The target is the flagellar protein FliT from Natronospira.

Target sequence: MAAVFEQEWLERLPLPRRALLERVAELQTEIAEAAAGGDWVRTSELERQRAGKLHQLYRNLDSLSGEEGEALAEVTRRLIEEDRALVDRVARERDRLGVELGSLRRGQRAVDAYTRHAEG

Starting nanobody, numbered sequentially along its chain: QVQLVESGGGLVQAGGSLKVSCAASGREYDIPVMAWFRQAPGKEREFVSGITWLGMKLYADSVKGRFTISRDNTKNTVSLQMDSLKPEDTAVYYCAAFTFDDDEQQEQGDYDYWGQGTQVTVSS

All structures and changes in binding described here come from computation, not experiment.

## Mutant 1: position 32

The binder's CDR1 changes from P to E at position 32, where the proline only grazes target A19. The mutation is predicted to leave binding about the same. The glutamate rests more fully against A19, and binder D110 gains packing against target R17, but these contacts bring no clear benefit. The starting design remains the current lead.

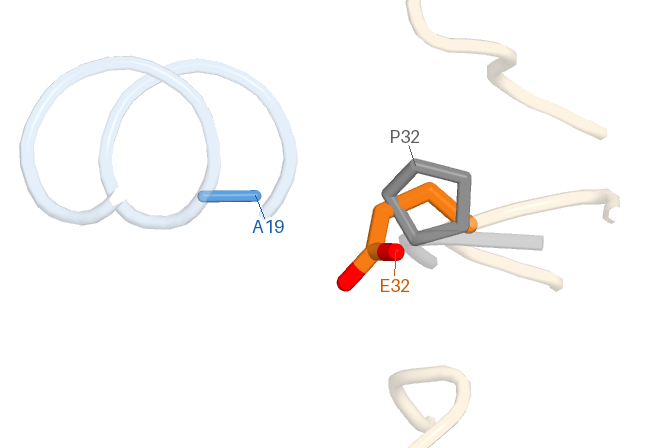
P to E at position 32 beside target A19, with the old side chain gray, the new one orange and the target's residues blue. Only one of the repeated predictions is pictured each time, with dashes for its possible hydrogen bonds; the discussion ignores those that don't recur across predictions.

## Mutant 2: positions 50 and 100

This mutant combines G to R at position 50 in CDR2 with F to L at position 100 in CDR3. The glycine lightly touches target L15, while the phenylalanine lies against target A19, L20, R23 and K53. The variant is expected to lose much of its affinity. No reliable bound structure emerges. Arginine may be too bulky beside L15, but the two effects cannot be separated here, and neither mutation is kept.

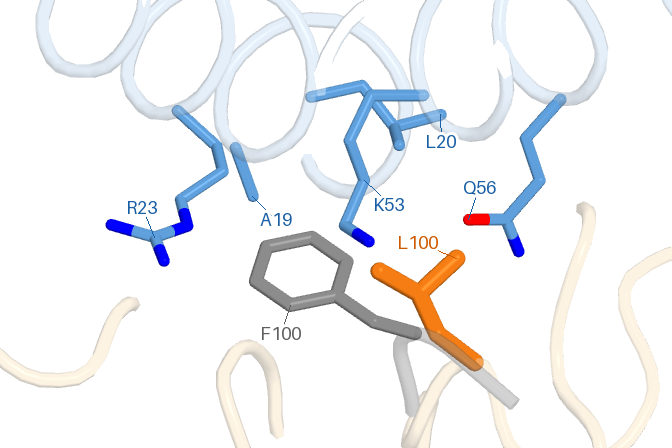
F to L at position 100, laid onto the earlier design's pose, with target A19, L20, R23 and K53.

## Mutant 3: position 56

The mutation is M to S at position 56 in CDR2, where the methionine leans on target L15 and R18. With this change, predicted binding is better. Serine gives up that packing and forms a hydrogen bond to R18. A small polar group probably suits the arginine's charged end better than a long hydrophobic chain does. This mutant becomes the current lead.

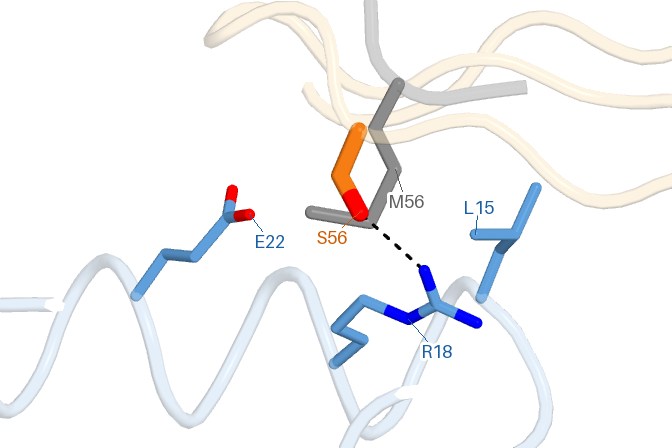
M to S at position 56, with target L15, R18 and E22.

## Mutant 4: positions 100 and 107

CDR3 takes F to W at position 100 and E to N at position 107. The phenylalanine sits among target A19, L20, R23 and K53, and the glutamate just reaches target N60. The computed effect is reduced target engagement relative to the current lead. Tryptophan keeps the same neighbours and asparagine settles against N60, but binder S56 loses its hydrogen bond to target R18. That loss may contribute, though neither mutation can be singled out. Both are dropped.

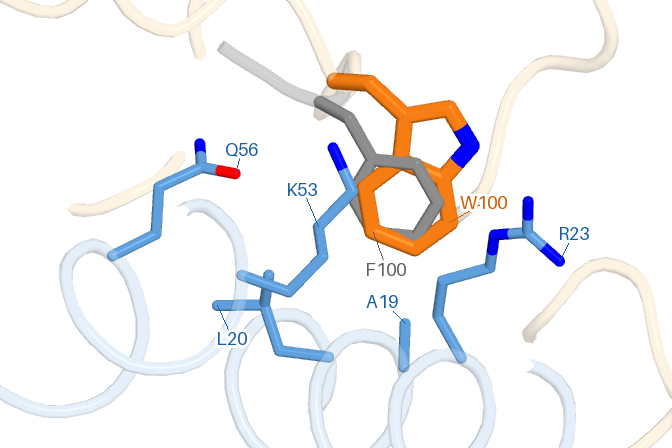
F to W at position 100, with target A19, L20, R23 and K53.

## Mutant 5: position 100

Here F to L at position 100 comes alone, removing the ring that meets target A19, L20, R23 and K53. For binding to the target, the mutation is predicted to be harmful. Leucine retains packing with L20 and R23, and its backbone hydrogen-bonds to K53. Binder F98 picks up A19, while the bond between binder S56 and target R18 disappears. The smaller side chain apparently covers this helical surface less well. The current lead stands.

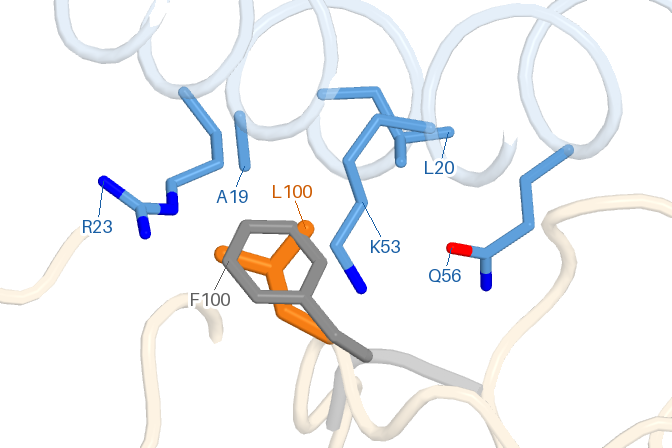
F to L at position 100, with target A19, L20, R23 and K53.

## Mutant 6: positions 104 and 108

The mutations are E to P at position 104 and Q to T at position 108, both in CDR3. The glutamate has no stable target contact; the glutamine lies against target R17 and hydrogen-bonds through its backbone to target N60. Modelling suggests that the pair enhances recognition of the target.

The proline's backbone forms a hydrogen bond with target R59. Threonine preserves the glutamine's contacts and adds a hydrogen bond to the backbone of target Q56. Both new residues restrict backbone motion and may steady the loop, but their separate contributions are unknown. Both enter the current lead.

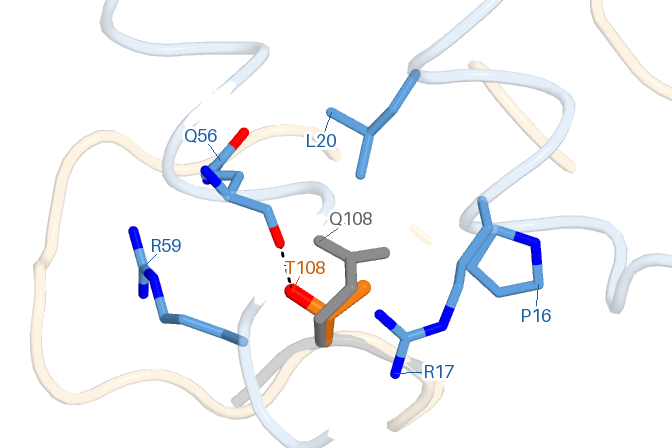
Q to T at position 108, with target R17, Q56 and R59.

## Mutant 7: position 100

F to W at position 100 now appears by itself, enlarging the ring that contacts target A19, L20, R23 and K53. The mutation makes the nanobody bind worse in the prediction. Tryptophan touches the same residues, so the contacts do not explain the decline, although its larger ring may fit less comfortably. The current lead keeps phenylalanine.

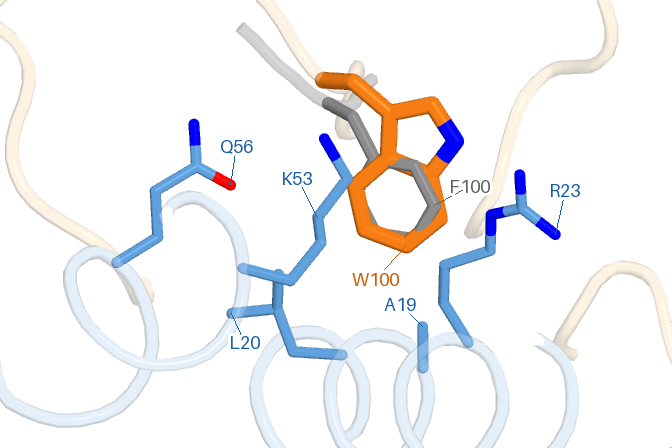
F to W at position 100, among target A19, L20, R23, K53 and Q56.

## Mutant 8: positions 56 and 102

This mutant pairs S to E at position 56 in CDR2 with D to N at position 102 in CDR3. The serine hydrogen-bonds to target R18, and the aspartate brushes target K53 and Q56. The variant is expected to lose affinity.

Glutamate forms a salt bridge with R18 but also lies near the negative charge of target E22, while asparagine makes only glancing contacts. Binder L54 loses its packing against E22, and binder K57 its backbone hydrogen bond to R18. Repulsion may outweigh the salt bridge, though position 102 could also matter. Neither mutation is retained.

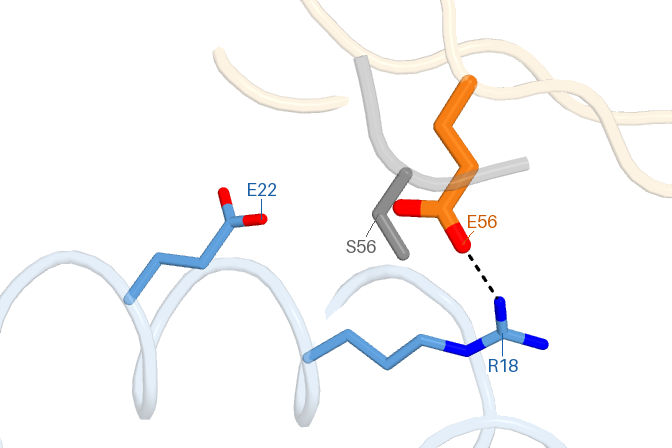
S to E at position 56, with target R18 and E22.

## Mutant 9: positions 54 and 98

L to I at position 54 in CDR2 comes with F to A at position 98 in CDR3. The leucine rests on target E22 and the phenylalanine on target P16. If both mutations are made, binding is predicted to be poorer.

Each new residue keeps its partner, but nearby contacts shift. Binder S56 switches its hydrogen bond from target R18 to E22, and binder K57 also releases R18. Binder F100 leaves target R23, gaining packing with P16 and a backbone hydrogen bond to target Q56. Removing a ring or moving a side-chain branch may have altered how the binder sits. The current lead is unchanged.

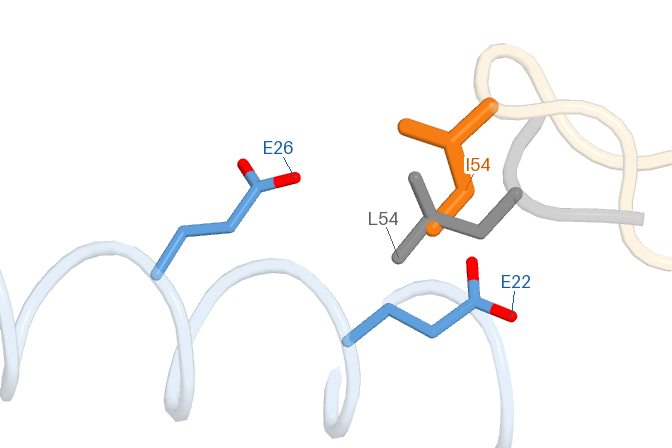
L to I at position 54, with target E22 and E26.

## Mutant 10: positions 32 and 52

The mutations are P to W at position 32 in CDR1 and T to D at position 52 in CDR2. The proline skims target A19, while the threonine fits against target A19 and E22 and hydrogen-bonds to E22. The predicted effect on target engagement is a large reduction. The complex cannot be modelled with confidence. Aspartate would replace a hydrogen-bond donor with a charge that repels E22, and tryptophan might crowd A19, so either could be responsible. Both are discarded.

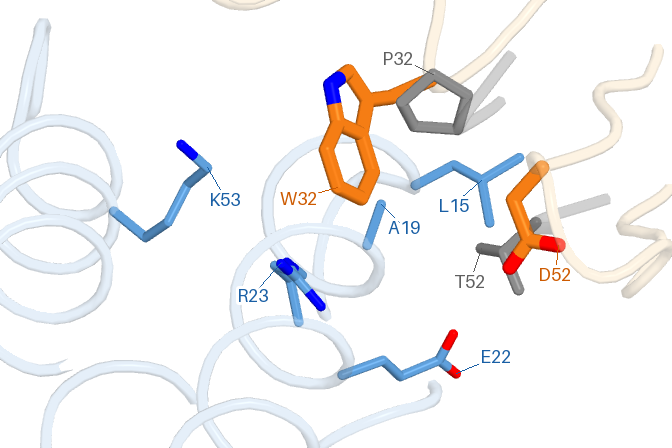
T to D at position 52 and P to W at position 32, with target L15, A19, E22 and R23.

## Mutant 11: position 100

F to L at position 100 is made on a lead that now includes P104 and T108. The phenylalanine still contacts target A19, L20, R23 and K53. For modelled binding, the mutation is very harmful. As in mutant 5, leucine packs only against L20 and R23, with a backbone hydrogen bond to K53. Reduced coverage is again a plausible cause, but the contacts do not explain why the penalty is larger here. Phenylalanine stays.

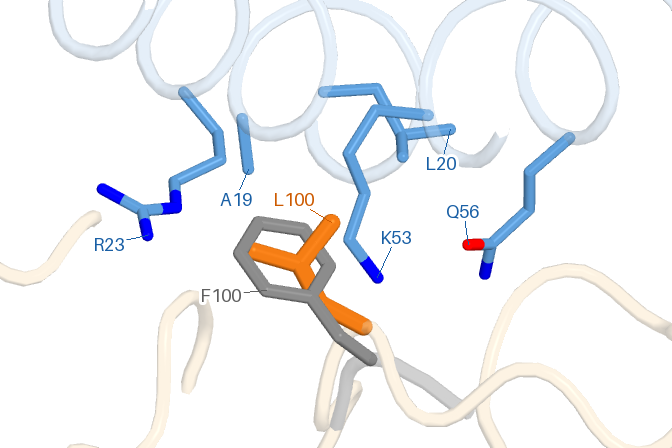
F to L at position 100, among target A19, L20, R23, K53 and Q56.

## Mutant 12: position 50

CDR2 receives G to V at position 50, where the glycine makes faint contact with target L15. Modelling suggests that this severely hinders recognition of the target, and it yields no dependable bound arrangement. Together with the arginine in mutant 2, this implies that there may be little room for a side chain, or that the backbone needs glycine's flexibility. The current lead keeps glycine.

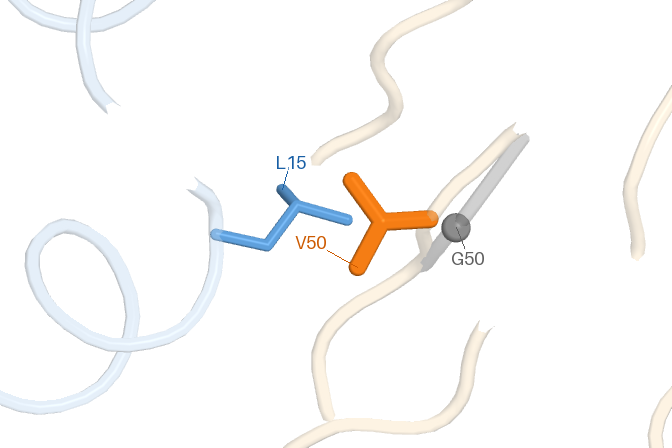
G to V at position 50, laid onto the earlier design's pose, with target L15.

## Mutant 13: positions 101 and 109

CDR3 changes from D to S at position 101 and from G to N at position 109. The aspartate's backbone hydrogen-bonds to target Q56, and the glycine grazes target P16. Together the mutations are predicted to make the nanobody bind better.

Serine preserves the backbone bond, asparagine adds a hydrogen bond to the backbone of Q56, and binder T108 gains packing against target N60. The added polar anchor may secure the loop, although removing the aspartate's charge could also help. Both mutations join the current lead.

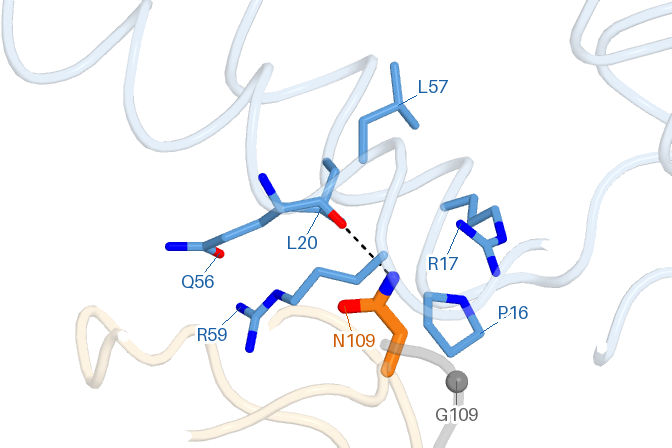
G to N at position 109, with target P16, R17, Q56 and R59.

## Mutant 14: position 52

T to K at position 52 replaces the CDR2 threonine that nestles against target A19 and E22 and hydrogen-bonds to the latter. The variant is expected to suffer a large loss of affinity, and no trustworthy pose is found. Although lysine complements the charge of E22, it is probably too long for this space. With the aspartate of mutant 10, this suggests that compact shape and a hydroxyl matter more than charge. Threonine is retained.

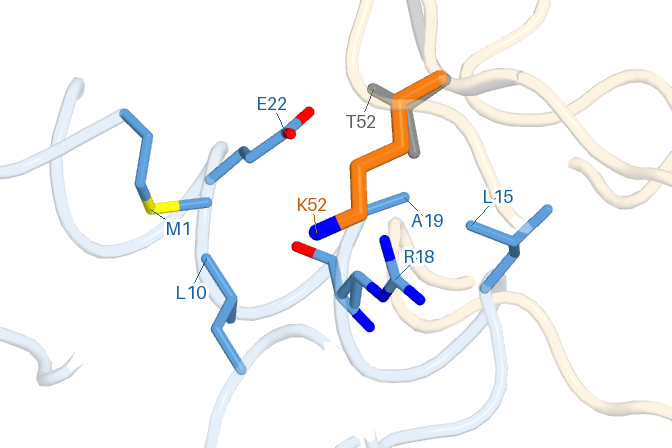
T to K at position 52, laid onto the earlier design's pose, with target L15, R18, A19 and E22.

## Mutant 15: positions 103 and 109

D to E at position 103 and N to Q at position 109 each lengthen a CDR3 side chain by one carbon. The aspartate scarcely reaches target R59, while the asparagine hydrogen-bonds to the backbone of target Q56. If both are made, binding is expected to be poorer. Neither new residue holds a lasting target contact, and binder T108 loses its packing against target N60. The bond to Q56 seems to depend on asparagine's length, though position 103 may share in the decline. The current lead stands.

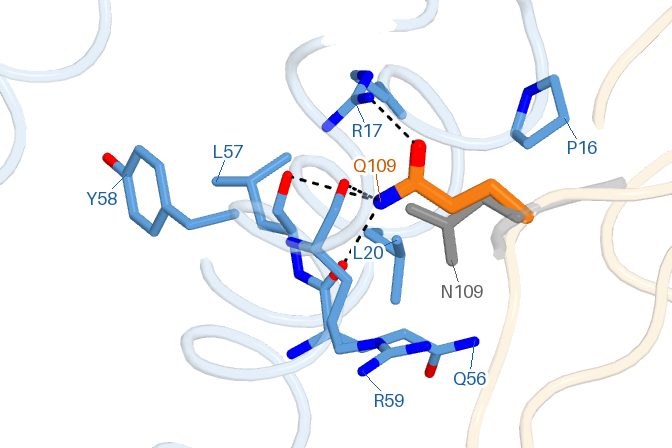
N to Q at position 109, with target P16, R17, Q56 and R59.

## Mutant 16: positions 58 and 100

L to D at position 58 in CDR2 accompanies F to L at position 100. Binder L58 lies against target L15, and F100 against target A19, L20, R23 and K53. Computed target engagement is greatly reduced relative to the current lead.

Aspartate still touches L15 and forms a salt bridge with target R18, but the new leucine holds only L20. Binder T52 loses packing with target A19 and E22, and binder K57 its backbone bond to R18. New contacts from binder F98, T108 and N109, to target A19, Q56 and R17 respectively, apparently do not compensate. Leucine at 100 is unfavorable alone, so the aspartate's effect is unclear. Neither mutation is kept.

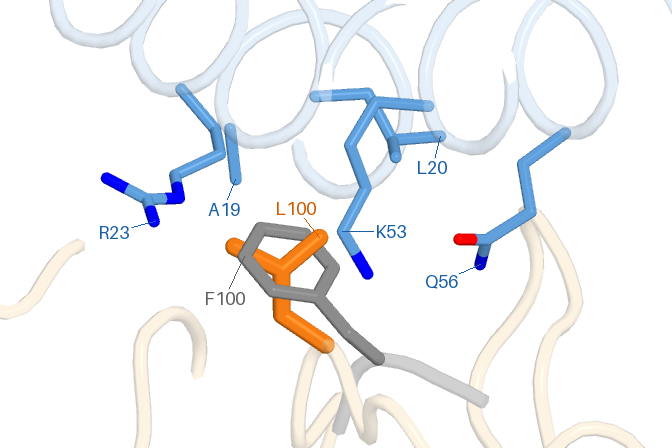
F to L at position 100, beside target A19, L20, R23 and K53.

## The best design and what the predictions favor

The best design is mutant 13, predicted to bind far better than the starting nanobody. It carries M to S at position 56, D to S at 101, E to P at 104, Q to T at 108 and G to N at 109.

Final sequence: QVQLVESGGGLVQAGGSLKVSCAASGREYDIPVMAWFRQAPGKEREFVSGITWLGSKLYADSVKGRFTISRDNTKNTVSLQMDSLKPEDTAVYYCAAFTFSDDPQQETNDYDYWGQGTQVTVSS

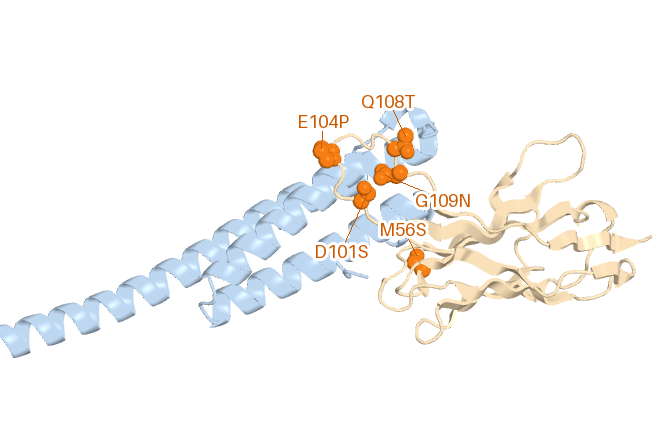
The whole final complex, with the target pale blue, the binder pale orange and side chains that differ from the start as orange spheres.

The predictions favor hydrophobic packing on FliT's helices, flanked by short polar contacts. Binder F100 covers target A19, L20, R23 and K53, and phenylalanine is preferred there over both leucine and tryptophan. Binder V33, F47 and L58 surround target L15, while binder F98 and Y111 meet target P16, though none of these is mutated in isolation.

In CDR2, the favored residues are compact: glycine at 50, threonine at 52 for target E22, and serine at 56 for target R18. In CDR3, the predictions favor P104 with T108, and S101 with N109, each supported only as a pair. This loop reaches target Q56, R59 and N60, largely through hydrogen bonds involving backbone atoms.

The predictions argue against added bulk at 50, a charged residue at 52 and resizing the side chain at 100. Less directly, they disfavor glutamate at 56, loss of the ring at 98 and a longer amide at 109. Both mutants that add a salt bridge to target R18 fare worse, so close fit with small, neutral hydrogen-bonding groups appears more promising here than added charge.